Mutational analysis of a minibinder modelled against a bacterial toxin

The starting design was a helical minibinder of 78 residues, modelled against the side of a bacterial toxin through its first and third helices. Structures and outcomes alike came from a prediction model, and nothing was measured in the laboratory.

Target sequence: MPGYRITPRAKADLKNIGRYTLKIWGKQQRDIYLKNLDQRFAWLAENPCLGKHRPDIEEGYYCFPQGSHLVFYLLREDGIDIIGIPHQDMDILNYFNG

Starting design: QTRRERIARILWKVVDAGKSVAKDLKGLREVLEEAREEYRRERERSPEAPEDFVYVMSVVLGISEDRARELFEEYVAN

On the binder's first helix, E5 rested against target C49 and A8 against target L50. Binder W12 formed a hydrogen bond to the backbone of L50 and lay against target G51, K52, F64 and P65. In the following loop, binder D16 made a salt bridge with target K52, while V59, on the third helix, contacted target W43 and F64. Each variant was built on the best design so far, the incumbent, and compared with it.

The first variant combined D16Q and Y55L, and its predicted affinity fell. The model could not place it reliably on the toxin. Glutamine lacks the charge that paired binder D16 with target K52, and leucine lacks the ring of Y55, which had grazed target W43, N47 and L50 from the third helix. Either loss could have contributed, and the starting design was retained.

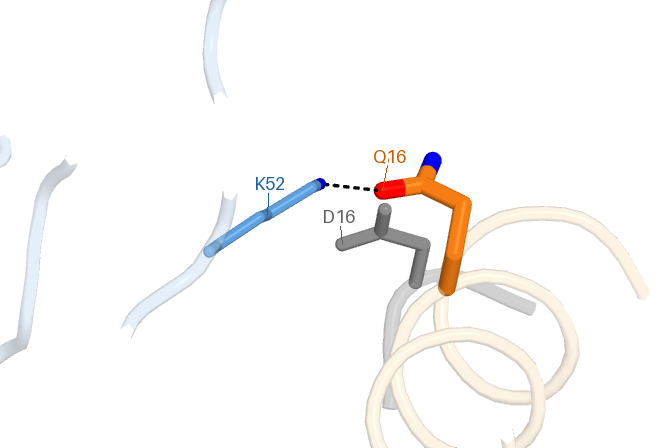
The D16Q mutation near target K52, with the old side chain in gray, the new one in orange and target residues in blue. Only one of the repeated predictions is pictured each time, with dashes for its possible hydrogen bonds; the text goes by what most predictions agree on, which may be fewer bonds.

With A17P and V59I, computed binding went up sharply. Binder A17 had made no consistent contact, whereas the proline lay against target K52 and C63. I59 kept the contact with target W43 and now reached L50 instead of F64. The binder shifted on the toxin, gaining a backbone hydrogen bond from W12 to target K52 and giving up the D16 salt bridge. Proline may have stiffened the loop while supplying nonpolar surface, and the extra carbon of isoleucine may have filled the hydrophobic patch better, but their shares could not be separated. This variant became the incumbent.

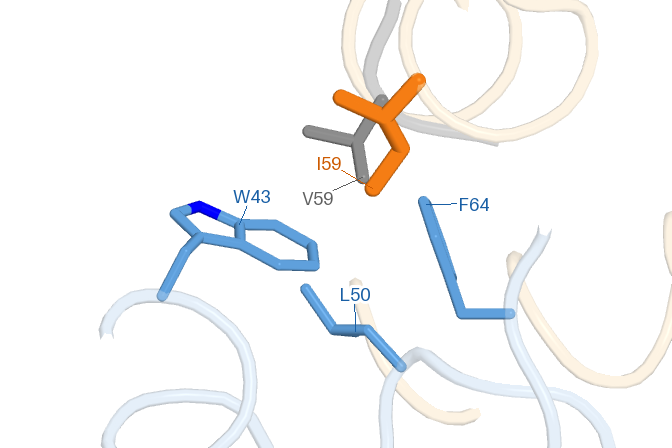
The V59I mutation with target W43, L50 and F64.

A variant carrying E5R and P17G was a much poorer predicted binder, and no dependable binding arrangement emerged. Arginine reversed the charge of the binder residue beside target C49. Glycine removed the ring that had met target K52 and C63 and probably loosened the loop.

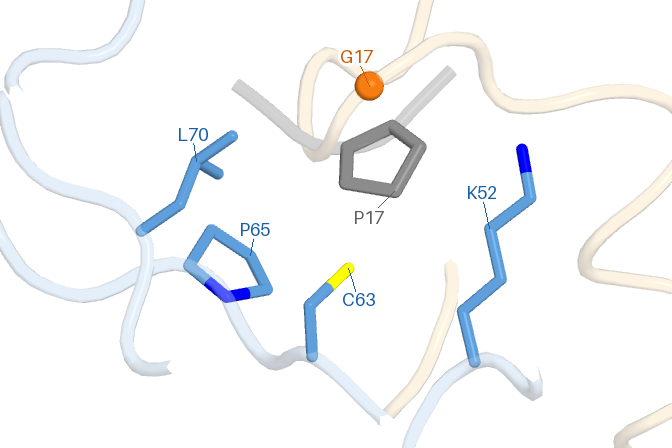
The P17G mutation with target K52, C63, P65 and L70.

R4V, E5M and P17Q together came out far behind in the prediction, again with an uncertain placement. Binder R4 had only brushed target L50, while E5 and P17 had been in firmer contact with the toxin. The first two mutations stripped charges from the first helix, and the third replaced a compact ring with a flexible polar chain. The loss of proline was a plausible cause, though not an isolated one.

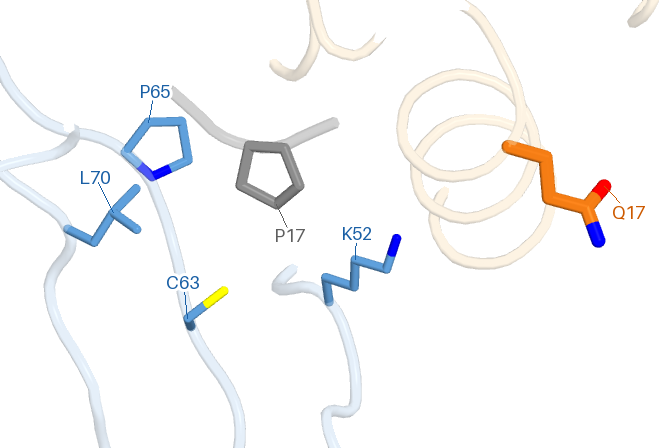
The P17Q mutation, overlaid on the incumbent's pose, with target K52, C63, P65 and L70.

For R4S, V15I and Y55W, predicted binding was much weaker. In the incumbent, these binder positions had lain at the margins of target L50, K52 and W43, respectively. Bulkier side chains at 15 and 55 might have crowded the interface, and serine is less favorable in a helix than arginine, but the variant was not docked clearly enough to check either idea.

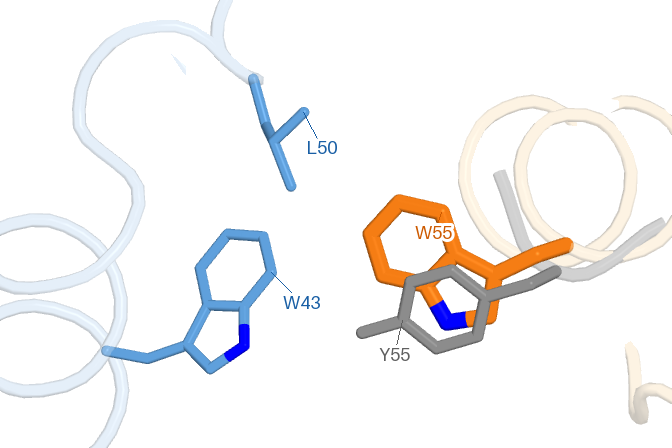
The Y55W mutation, overlaid on the incumbent's pose, with target W43 and L50.

Introducing R4A, E5D and A8E on the first helix lowered predicted affinity greatly and left the binder without a well-defined position. The small methyl group of A8 had sat against target L50, where a larger, charged glutamate would probably fit poorly. Aspartate kept the charge at position 5 but shortened its reach toward target C49, and alanine removed the long side chain that had skimmed L50.

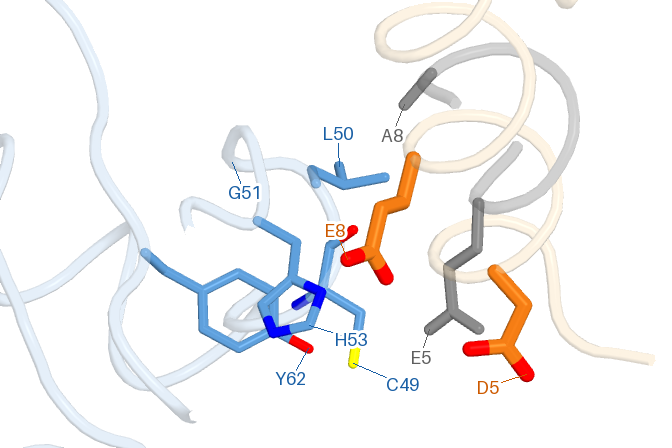
The A8E and E5D mutations, overlaid on the incumbent's pose, with target C49, L50, G51, H53 and Y62.

When E5V, Y55M and I59L were combined, computed binding went down steeply. Binder V5 still contacted target C49, but M55 lost the light contact that tyrosine had made with target W43. L59 kept W43 and no longer reached L50. Leucine and isoleucine have the same size but branch at different carbons, so shape may have mattered here beyond hydrophobicity, although the other mutations could also have been responsible.

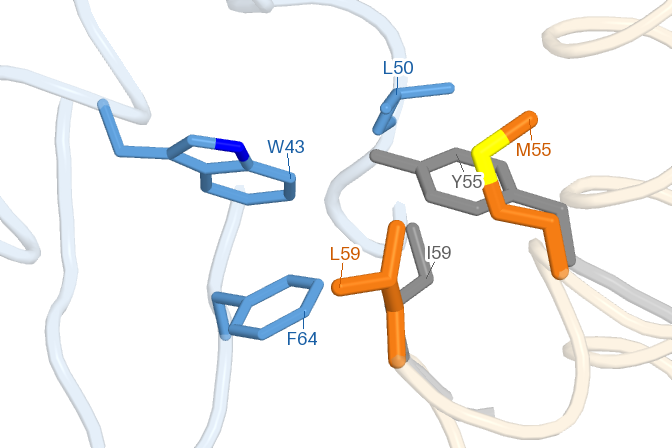
The I59L and Y55M mutations with target W43, L50 and F64.

The variant with R4M, P17L and I59L also finished far behind the incumbent in the prediction. Its placement was too uncertain to assign contacts. All three new side chains were nonpolar, yet leucine cannot constrain a backbone as proline does, and binder I59, which had spanned target W43 and L50, was again replaced. Hydrophobic character alone did not seem sufficient.

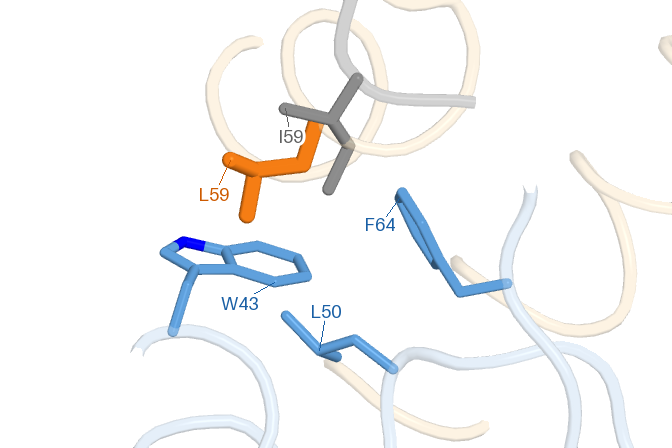
The I59L mutation with target W43, L50 and F64.

D16A paired with Y55H gave a far poorer predicted binder that the model could not dock with confidence. Binder D16 no longer had a regular partner on the toxin, so its replacement removed no established contact, though it might have altered the loop. Histidine offered target W43 a smaller, more polar ring than tyrosine. The old contacts were too light to account for so large a loss.

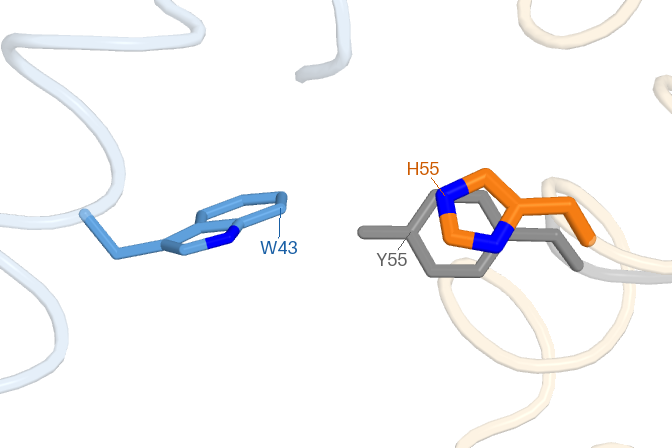
The Y55H mutation with target W43.

With E5K and G18V, predicted affinity fell. Binder K5 retained the contact with target C49 despite the reversed charge. G18 had lain lightly against target P65, L70 and Q88, and valine kept only the touches on L70 and Q88. A branched side chain may have disfavored a loop shape open to glycine, but these small contact changes did not establish a cause.

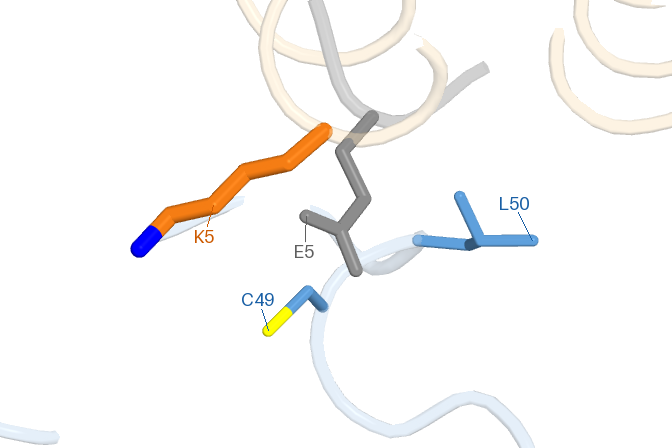
The E5K mutation with target C49 and L50.

K19E, in the binder's loop, and R43K, on its second helix, made predicted binding much weaker. Neither position contacted the toxin consistently before or after mutation, so the contacts offered no explanation. Chemically, the charge reversal at 19 was the more drastic change and could have acted at a distance.

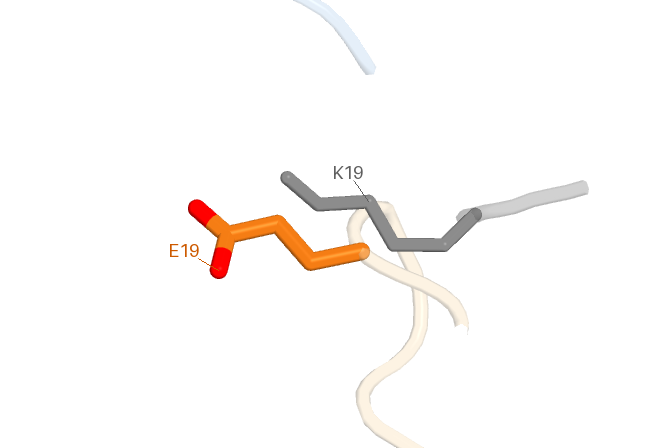
The K19E mutation, with no target residue close enough to be drawn.

Computed binding dropped heavily with R4D and E5M, and no reliable complex was obtained. The pair put a negative charge at the edge of target L50 and removed one beside target C49. It may have disturbed local electrostatics or the start of the binder's first helix, where aspartate is a weaker helix former than arginine.

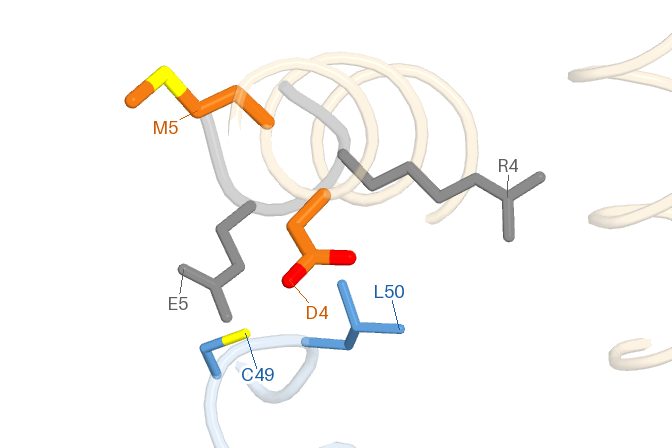
The E5M and R4D mutations with target C49 and L50.

G27N with R43K came out ahead in the prediction and became the incumbent. Both positions lay on the binder's second helix and had no persistent contact with the toxin in either form. Replacing a helical glycine may have steadied the fold, but the contacts did not explain the gain. Because R43K was tolerated here, K19E became the likelier cause of the earlier loss.

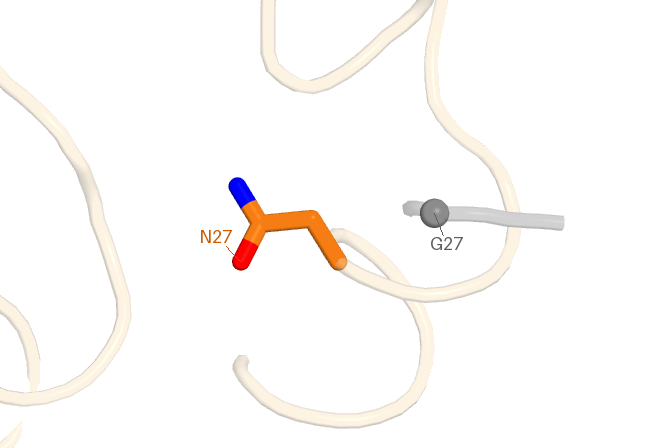
The G27N mutation, with no target residue close enough to be drawn.

A8F and G18Q produced a large fall in predicted affinity, and the binder's position became uncertain. Both enlarged very small binder residues at the interface, A8 against target L50 and G18 near target P65, L70 and Q88. Crowding at either site would be consistent with the earlier variants containing A8E and G18V.

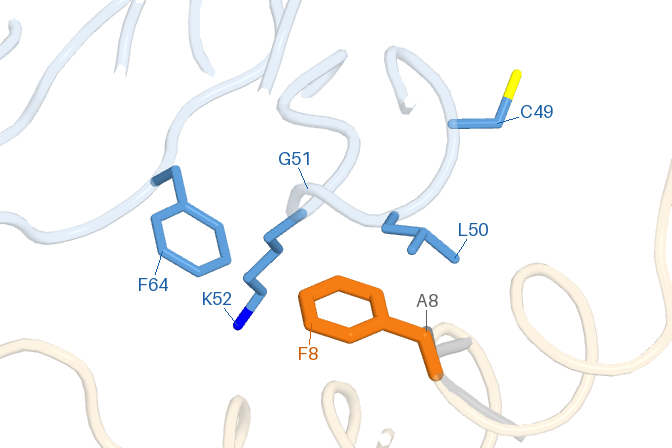
The A8F mutation, overlaid on the incumbent's pose, with target C49, L50, G51, K52 and F64.

The variant bearing R9E, K26A and E33R was a better predicted binder, and all three mutations were carried forward. Position 9, on the binder's first helix, and positions 26 and 33, on its second, made no lasting target contact before or after. Redistributed surface charge or the helix preference of alanine might have helped indirectly, but no single mutation could be credited.

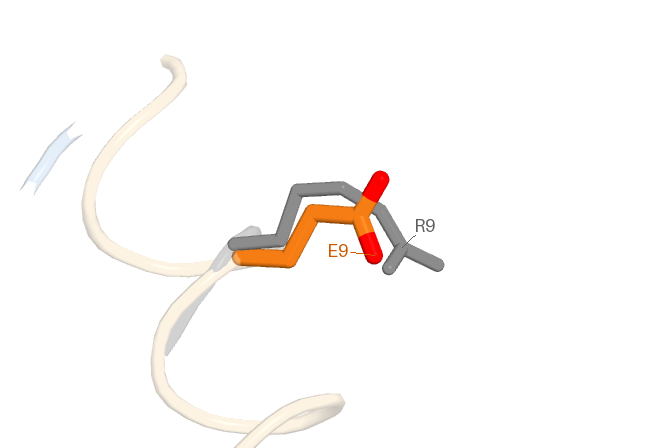
The R9E mutation, with no target residue close enough to be drawn.

With I10L on the binder's first helix and D24N in a loop, computed binding went down. Neither the old nor the new residues engaged the toxin steadily, which left the decline unexplained by contacts. The incumbent was kept.

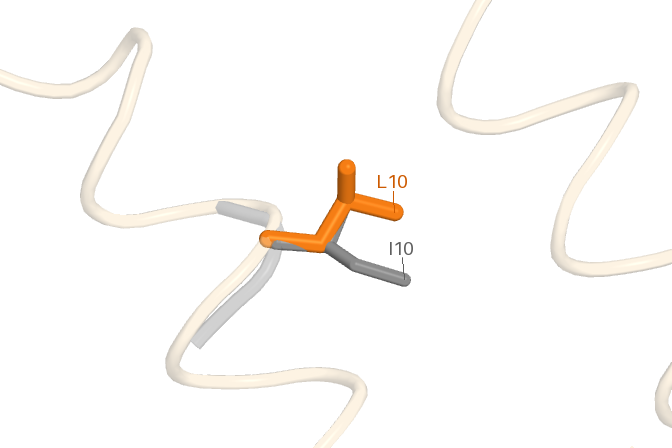
The I10L mutation, with no target residue close enough to be drawn.

The best design overall carried R9E, A17P, K26A, G27N, E33R, R43K and V59I. Its predicted binding was far stronger than that of the starting design, and its interface was modelled with confidence.

Final design: QTRRERIAEILWKVVDPGKSVAKDLANLREVLREAREEYRREKERSPEAPEDFVYVMSIVLGISEDRARELFEEYVAN

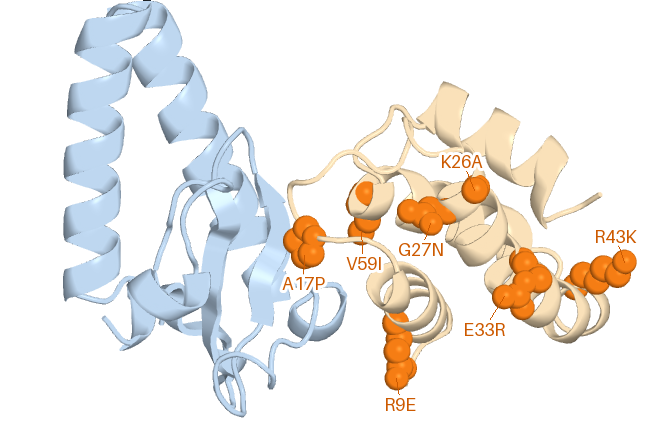
The whole final complex, with the target in pale blue, the binder in pale orange and the side chains that differ from the start as orange spheres.

In this model, binder E5, A8 and W12 kept their original partners, and W12 and V15 both formed backbone hydrogen bonds with target K52. Binder P17 lay against target K52, C63 and P65, and I59 against target W43 and L50. Binder Y55 now made a hydrogen bond to target W43, and K19 formed a salt bridge with target D89, which suggested a reason why the variant containing K19E had fared poorly in the prediction.

For this toxin, the predictions favored a closely fitted, largely nonpolar interface around target W43, L50 and the K52 loop, with polar contacts at its edges. On the binder, that meant a small residue at 8, proline at 17, isoleucine at 59 and tryptophan at 12, although the last was never varied. They also favored keeping R4, glutamate at 5 beside target C49, glycine at 18, a positive charge at 19 near target D89 and tyrosine at 55 beside target W43. Bulk at 8 or 18, loss of the proline, an acidic residue at 19 and leucine at 59 all accompanied weaker predicted binding and appear best avoided. Since every variant combined mutations, these preferences remain inferences about individual positions.